# Substitutions in a minibinder against a Megasphaera flavodoxin-like protein

The target is a flavodoxin-like domain-containing protein from Megasphaera.

Target sequence: MKALVLYSSETGRTKKLAEAVLSVLPANTDFLPMEEAPESFDDYDIVFAGIWFLNLKLDEKSRSLLPRLKAKKVALFATMHRDLFSDDISKNLRQAVELLPEGVWVAGTHVVYVDESMAEIPLGVDELLDTETVKNFAENTYSRIENNPAA

Starting minibinder: MIKVSREGNVIIVNVDMDPNTILTKDEVLELDDEIEDAVEEKYPGVLKERGIKIALKIGNEPVRYLLR

A model of the two together, with the target as the first chain:
């Protein structure tokens, strides 16, 4: 089984989560920013895509990539600011899933909230970013695919 | 198949399916619609409240799909 980790990042927060995802995957896992994504995903059994939202809008790199992410299976992990919008307004990850190509299997979705104070914190302060839940997400998602090889 | 309960600010949604199930894009979106309908039916208006979280469990496993 072969995995790819893709990420879109402006401040480095989503990249740090993508690195955490990579850290629990097999050593042969590929790790690329979205601007370096291959034209074809046929070589991968699962693509983990790190995306981010600002003001209820998906980042532009992810908005361009997701419609062409023709992979066997896709898992999404996202960063967004914690907001208090009601559930009937804030459907951020649904927006991203709707962009995926027809026939893609969604192996899972995960959110890590970043607050306003984290925007002022230097990159490399890992204890302020919840990397443990995204590692658990990646492990559980990968294991589920191993247990369900047919789609 | 879909059971909805509430514990404080958390709406707990249990879906009775194989915990190893992986869904297509369309199946995830349809499930999300069914969850919204089930939650609104049992707790009318709750999804308009701020601070409400939906915890989706499949076969009593940890939350796996967050589309909100």
């Amino acid at each position: 089984m072969k995995a790819l980790v893709l990420y879109s990042s402006e401040t480095g927060r989503t990249k740090k989560l993508a690195e955490a995802v990579l850290s629990v995957l097999p050593a042969n896992t590929d790790f690329l920013p979205m601007e370096e994504a291959p034209e074809s995903f046929d070589d991968y059994d699962i693509v983990f895509a790190g995306i981010w939202f600002l003001n209820l809008k998906l980042d532009e790199k992810s908005r361009s990539l997701l419609p062409r992410l023709k992979a066997k299976k896709v898992a999404l992990f996202a960063t967004m600011h914690r907001d208090l919008f009601s559930d009937d307004i804030s459907k951020n990850l649904r927006q991203a899933v709707e962009l995926l190509p027809e026939g893609v299997w969604v192996a899972g979705t995960h959110v890590v909230y970043v607050d306003e104070s984290m925007a002022e914190i230097p990159l490399g302060v890992d204890e302020l970013l919840d990397t443990e839940t995204v590692k658990n997400f990646a492990e559980n998602t990968y294991s589920r695919i191993e247990n369900n090889p047919a789609a | 198949m879909i059971k909805v309960s509430r514990e404080g600010n958390v709406i707990i949604v249990n879906v009775d399916m194989d915990p190893n199930t992986i869904l297509t894009k369309d199946e995830v979106l349809e499930l999300d619609d069914e969850i919204e309908d089930a939650v609104e039916e049992k707790y009318p208006g709750v999804l308009k409240e701020r601070g409400i979280k939906i915890a989706l469990k499949i076969g009593n496993e940890p939350v796996r799909y967050l589309l909100r």

All structures and binding outcomes described here are predicted by computation, not measured.

Trial 1. The starting design is the first template, the best design so far on which each trial is built. With Lys48→Glu, Arg50→Ile, Leu66→Asn and Leu67→Val, all in binder loops, predicted binding is essentially unchanged. Val67 still lies against target Leu93 and Arg94, though it no longer reaches Thr109, and Asn66 keeps a backbone hydrogen bond to that threonine. Ile50 only grazes target Leu84, where the arginine had packed. The substitutions are not carried forward.

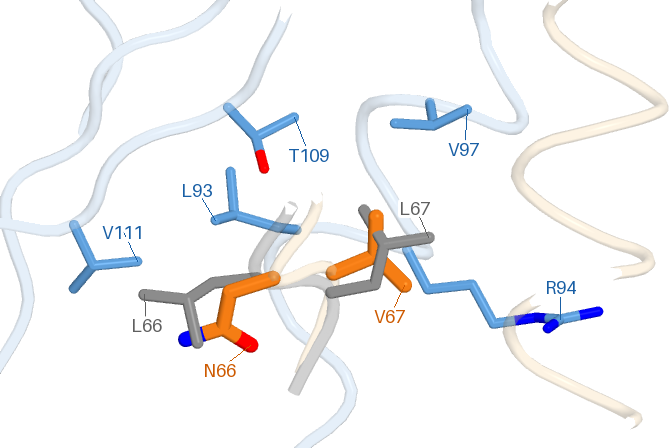
Leu67→Val and Leu66→Asn, with old side chains in gray, new ones in orange, and target Leu93, Arg94, Val97, Thr109 and Val111 in blue. The close-ups each come from a single predicted structure, whose polar contacts are dashed; the description keeps to bonds found in a majority of the models.

Trial 2. Thr24→Val, Lys25→Met, Leu47→Lys and Arg68→Trp greatly reduce predicted binding. The binder can no longer be placed reliably, so only the old contacts offer clues. Lys25, in its first helix, pairs with target Glu102 and hydrogen-bonds to the backbone of Glu98 and Leu100, while binder Arg68 pairs with target Asp87. Methionine and tryptophan cannot supply those charges, which may contribute to the loss.

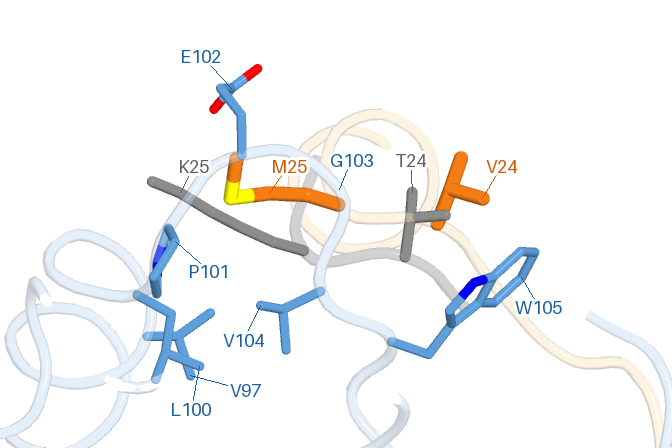
Lys25→Met and Thr24→Val, superposed on the template's pose, near target Val97, Leu100, Glu102 and Trp105.

Trial 3. Glu30→Lys, Asp32→Gln, Lys48→Glu and Leu66→Asn make the modelled interaction weaker. On the binder helix, Gln32 still touches target Arg94 but gives up the aspartate's salt bridge. Asn66 now reaches target His110 and Val111, while binder Asn20 and Ile22 lose contacts near the target's C-terminus. Positions 30 and 48 make no lasting contact, so the missing salt bridge is a plausible cause, though it is not isolated.

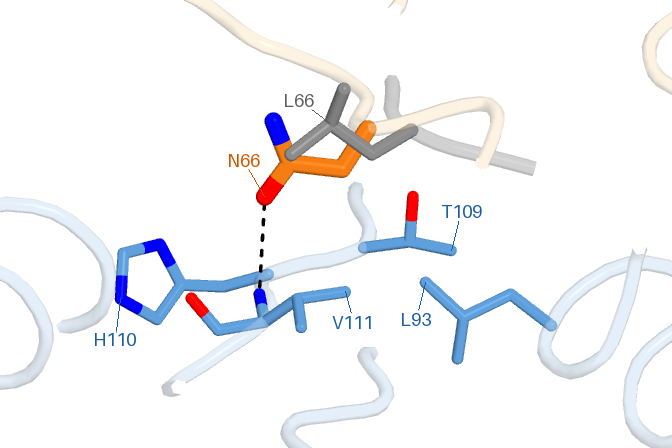
Leu66→Asn beside target Leu93, Thr109, His110 and Val111.

Trial 4. The combination of Pro19→Asp, Asp32→Pro, Lys48→Ala and Tyr65→Phe is strongly disfavored by the calculation, which settles on no dependable complex. Proline at 32 removes a charge partner of target Arg94 and, lacking an amide hydrogen, probably disturbs the binder helix. Phenylalanine at loop position 65 lacks the hydroxyl that bonds to the backbone of target Val106. Either could matter.

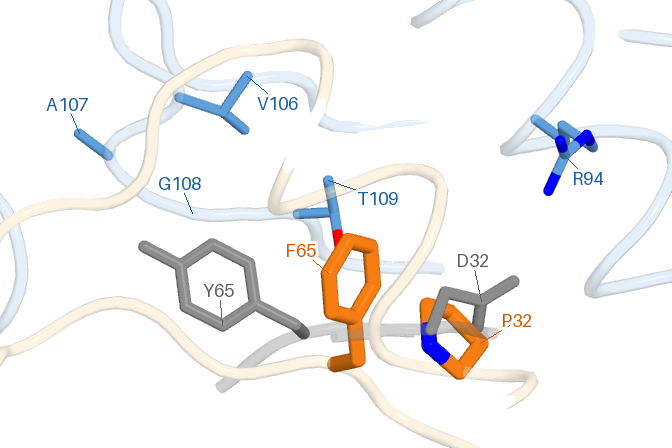
Tyr65→Phe and Asp32→Pro with target Arg94 and Val106 through Thr109.

Trial 5. Leu29→Tyr, Arg64→Leu, Tyr65→Phe and Arg68→Lys are expected to hurt badly, and the binder's position becomes uncertain. In the template, helical Leu29 fits against Arg94, Val97 and Glu98 of a target helix, where a tyrosine may be too bulky. The Tyr65 hydroxyl is again missing. Lys68 retains the charge that suits target Asp87, although it cannot copy arginine's hydrogen-bond geometry.

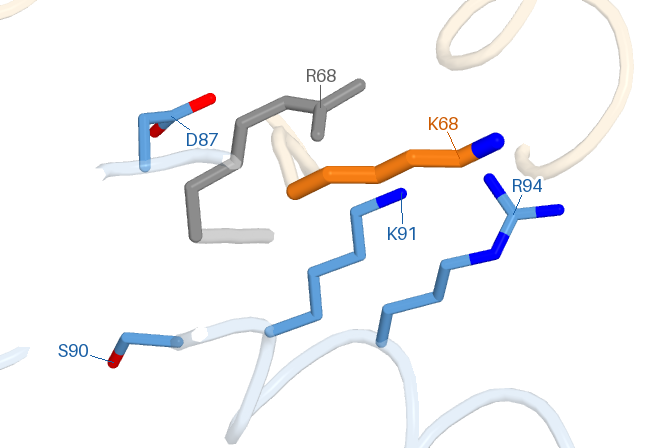
Arg68→Lys, superposed on the template's pose, near target Asp87, Ser90, Lys91 and Arg94.

Trial 6. With Leu67→Gln and Arg68→Glu at the binder's C-terminus, predicted binding is reduced. Leucine had rested against target Leu93, Arg94 and Thr109, whereas the polar glutamine merely brushes Ser90. Glu68 loses the salt bridge to target Asp87, which it would tend to repel, and finds no other steady partner. Binder Glu36 also parts from target Lys91. The tail appears to lose both its nonpolar and its electrostatic hold.

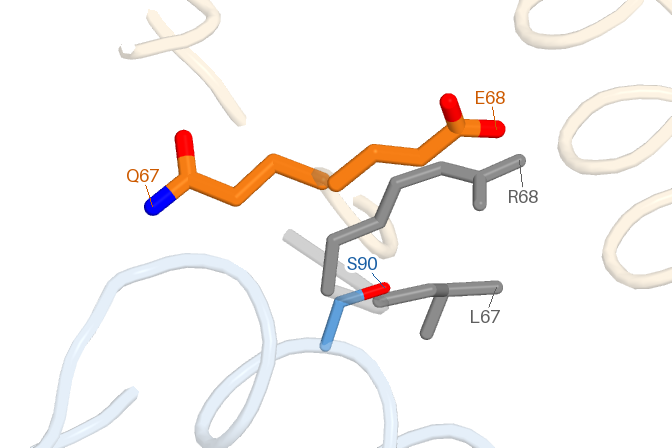
Leu67→Gln and Arg68→Glu near target Ser90, with the template superposed on the new pose.

Trial 7. Pro19→Ile, Thr24→Asp, Asp33→Pro and Ile54→Val are computed to be highly unfavorable. No trustworthy arrangement emerges, but the template suggests some reasons. Pro33 would interrupt the binder helix and remove a salt bridge to target Arg94, and Asp24 puts a charge where threonine had leaned on target Trp105. Binder Pro19 and Ile54 had only marginal contacts to lose.

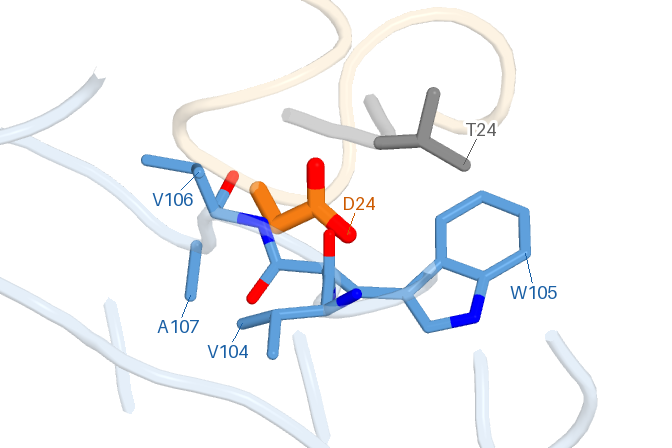
Thr24→Asp, superposed on the template's pose, beside target Val104, Trp105, Val106 and Ala107.

Trial 8. After Ile22→Val, Leu23→Met, Asp33→Arg and Leu67→Tyr, the modelled interaction gets much weaker, with no well-defined docking. Arg33 would face target Arg94 with a like charge, turning attraction into repulsion. Val22 shortens a loop side chain that had reached target Lys73, Trp105, Arg144 and Ile145, and Tyr67 needs more room than leucine. These possible costs cannot be separated.

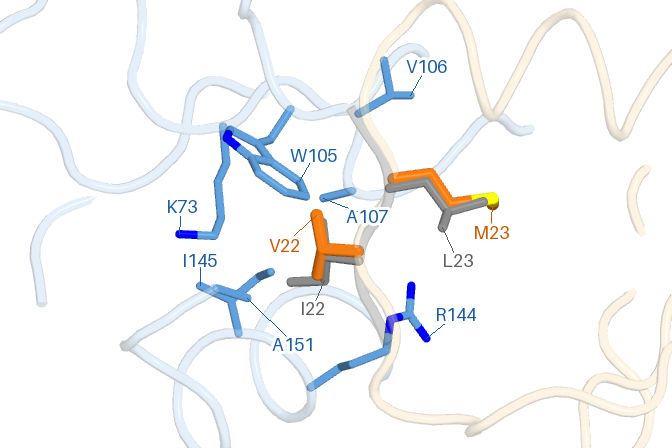
Ile22→Val and Leu23→Met among target Lys73, Trp105, Val106, Arg144 and Ile145.

Trial 9. Asn20→Gln, Thr21→Leu, Thr24→Trp and Leu67→Tyr sharply reduce predicted binding and leave the complex unresolved. Each enlarges a binder loop residue. Crowding is conceivable at position 24, next to target Trp105, and at 67, where leucine fits against target Leu93, Arg94 and Thr109. Tyr67 has now appeared in two poorly predicted variants, but always with other substitutions.

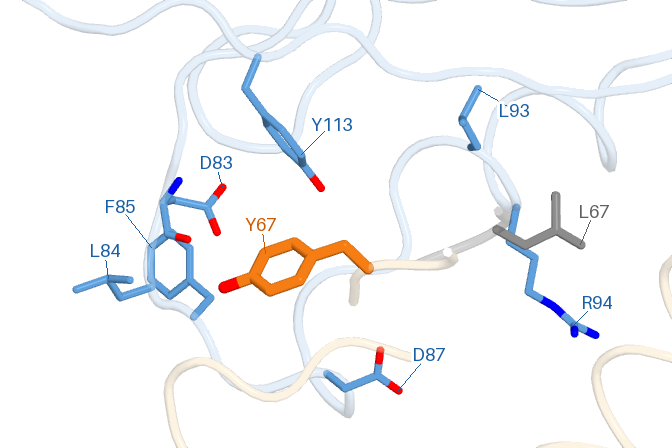
Leu67→Tyr, superposed on the template's pose, near target Phe85, Asp87, Leu93, Arg94 and Tyr113.

Trial 10. Glu36→Thr, Glu49→Lys, Ile54→Leu and Arg64→Pro leave predicted binding about the same. Pro64, in a loop, preserves the backbone hydrogen bond with target Thr109 and the packing against Arg144, while removing a positive charge beside that arginine. Binder Asp32 and Arg68 gain hydrogen bonds to target Ser90 and Ser86, respectively, but Thr36 forfeits the salt bridge with target Lys91. Gains and losses may cancel, and the template stays.

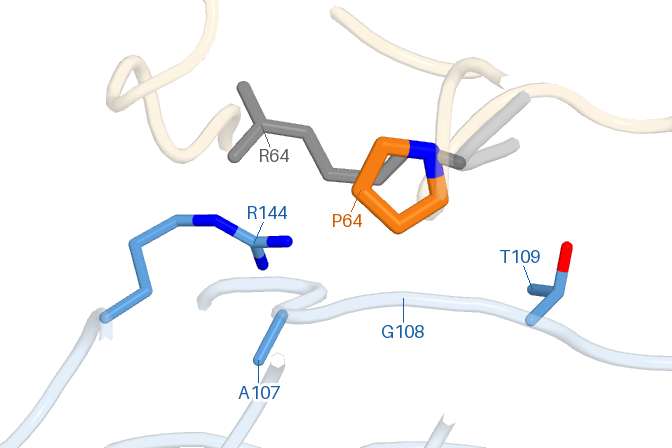
Arg64→Pro with target Ala107, Gly108, Thr109 and Arg144.

Trial 11. The pair Thr24→Ser and Leu67→Val is disfavored by the calculation. Ser24 stays against target Trp105, but Val67 only skims target Ser90 and Leu93, losing leucine's packing and its backbone hydrogen bond with Arg94. The same valine held on better in trial 1 with no net penalty, so either its effect depends on the surrounding substitutions or the serine carries a cost that the contacts do not reveal.

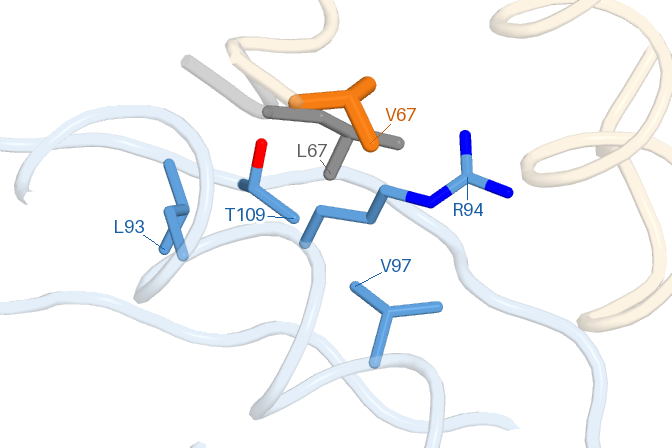
Leu67→Val beside target Leu93, Arg94, Val97 and Thr109.

Trial 12. With Val28→Leu and Leu66→Gln, predicted binding is improved. On the binder helix, valine had touched only target Val106, and the longer leucine extends to Val97, covering more nonpolar surface. Gln66 keeps its backbone bonded to target Thr109, while its side chain lies against Val111 and hydrogen-bonds to that residue's backbone. An amide suits the exposed backbone of a strand in a way leucine cannot. Either substitution may contribute, and both enter the new template.

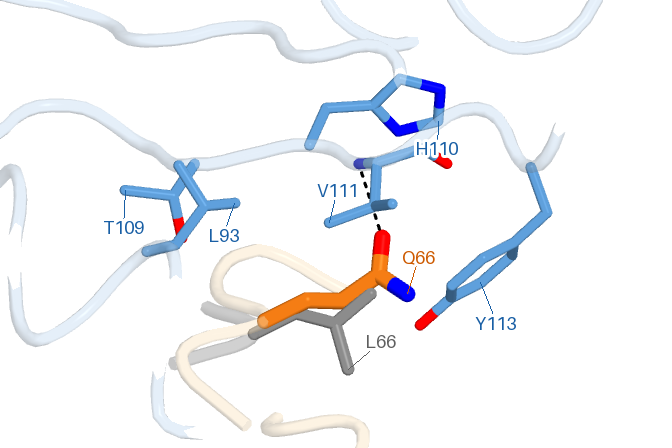
Leu66→Gln with target Leu93, Thr109, His110, Val111 and Tyr113.

Trial 13. Glu36→Thr, Leu47→Phe, Ile58→Phe and Arg64→Pro make the modelled interaction stronger. Pro64 removes the like charge near target Arg144 and now also sits against Phe137 and Thr141 on the same helix. The backbones of binder Pro19 and Thr21 hydrogen-bond to Arg144, with Val63 packed against it and Phe58 just in reach. Glu36 has no steady contact to lose in this template, although position 47 leaves target Ile89 and Leu67 leaves target Arg94. A closer fit around Arg144 probably explains the gain, but Pro64 was also in the neutral trial 10 and cannot take sole credit. All four substitutions join the template.

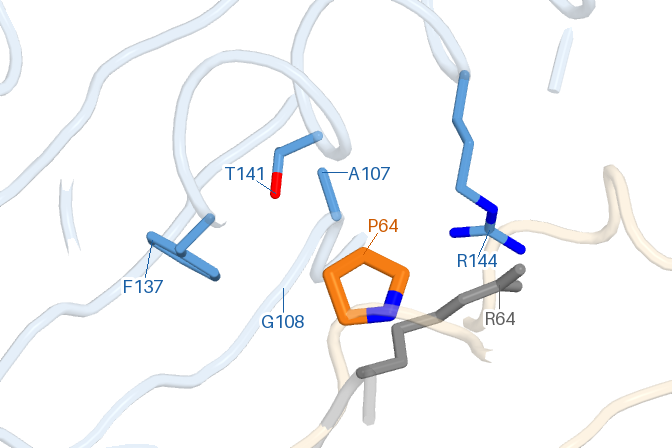
Arg64→Pro with target Ala107, Gly108, Phe137, Thr141 and Arg144.

Trial 14. Phe47→Leu and Gln66→Gly are computed to be unfavorable. Position 47 makes only glancing contact with either side chain. Gly66 keeps the backbone bonding to target Thr109, but loses the glutamine's packing against His110 and Val111 and its hydrogen bonds to the Val111 backbone and Tyr113. That loss, perhaps with added flexibility, is the likelier explanation. The template keeps Phe47 and Gln66.

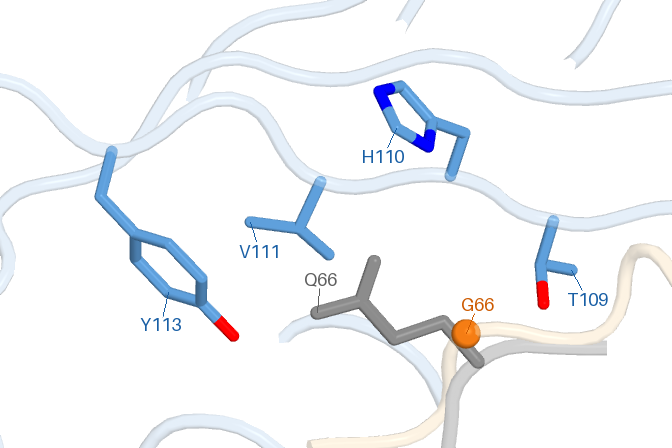
Gln66→Gly beside target Thr109, His110, Val111 and Tyr113.

Trial 15. Pro19→Asp and Tyr65→His are expected to hurt severely. Asp19 maintains the backbone hydrogen bond to target Arg144. His65 still touches target Val106 and Gly108, but loses contact with Ala107 and the hydrogen bond to the Val106 backbone. Its neighbor Gln66 also lets go of target His110 and Tyr113. Histidine seems too short to stand in for tyrosine, although replacing proline may also loosen the loop at 19.

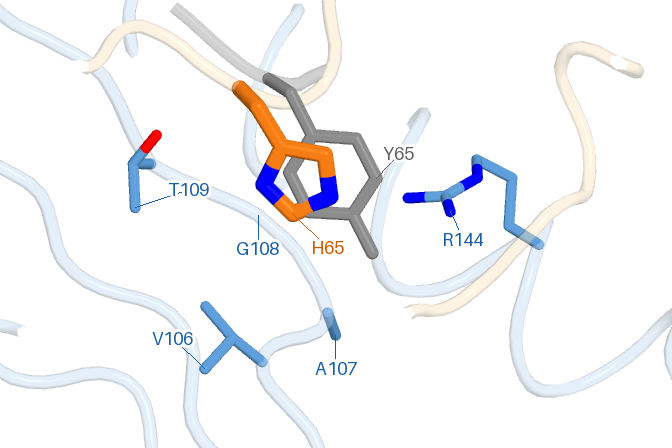
Tyr65→His with target Val106 through Thr109 and Arg144.

Trial 16. Lys25→Val, Glu27→Trp, Phe47→Asn and Tyr65→Gln greatly reduce predicted binding, and no credible placement remains. Valine cannot reproduce lysine's side-chain hydrogen bonds to the backbone of target Glu98 and Leu100, and glutamine has no ring to spread over target Val106 through Gly108. Binder positions 27 and 47 were peripheral, so suspicion falls mainly on 25 and 65.

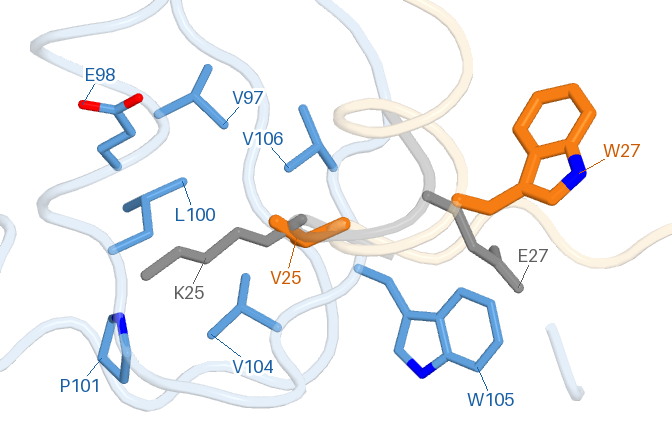
Lys25→Val and Glu27→Trp, superposed on the template's pose, near target Val97, Glu98, Leu100, Val104 and Trp105.

Trial 17. With Glu27→Asp and Tyr65→Phe, the modelled interaction gets far weaker. Phe65 covers target Val106, Ala107 and Gly108 as tyrosine did, but cannot hydrogen-bond to the Val106 backbone. Since Glu27 had only grazed target Trp105, the missing hydroxyl is the leading explanation, consistent with the other replacements at 65. Aspartate is a poorer helix former, however, and nearby Lys25 loses its packing against target Glu98, so position 27 may share the cost.

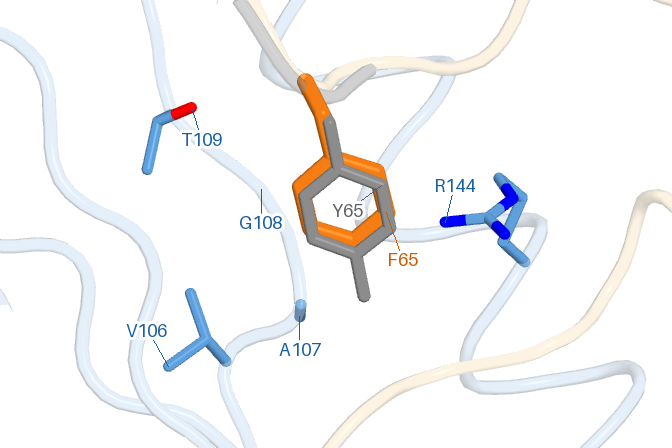
Tyr65→Phe with target Val106 through Thr109 and Arg144.

The best design is the template from trial 13, carrying Val28→Leu, Glu36→Thr, Leu47→Phe, Ile58→Phe, Arg64→Pro and Leu66→Gln. Its predicted binding is greatly improved over the start, and its interface is modelled with confidence.

Final minibinder: MIKVSREGNVIIVNVDMDPNTILTKDELLELDDEITDAVEEKYPGVFKERGIKIALKFGNEPVPYQLR

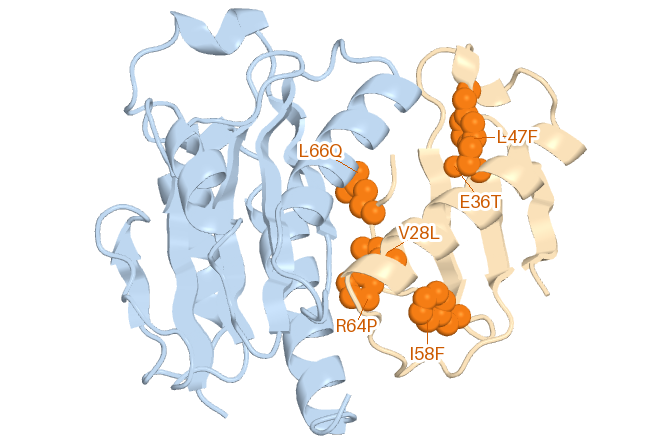
The whole final complex, with the target in pale blue, the binder in pale orange and side chains that differ from the start as orange spheres.

The predictions favor a binder that follows the target's backbone from Val104 to Val111 while fitting against the flanking helices. The clearest preference is for tyrosine at binder position 65, with its ring over target Val106 through Gly108 and its hydroxyl bonded to backbone. Glutamine at 66 extends the hydrogen bonding along the target strand. Proline at 64, favored only as part of a combination, offers an uncharged surface to target Phe137, Thr141 and Arg144.

On the binder helix, the favored arrangement has a long hydrogen-bond donor, lysine, at 25, leucines at 28 and 29 around target Val97, and aspartates at 32 and 33 facing target Arg94. In the preceding loop, Ile22 and Thr24 rest on target Trp105, and the Leu23 backbone pairs with target Val106. At the tail, Arg68 complements target Asp87, and leucine remains the safest choice at 67, although its contacts vary between models.

The calculations argue against losing the Tyr65 hydroxyl, putting proline in the helix, removing or reversing the charges that face target Arg94 and Asp87, stripping the side chain from 66, and placing polar or bulky residues at 67. Because every trial combines substitutions, each of these single-position preferences remains an inference.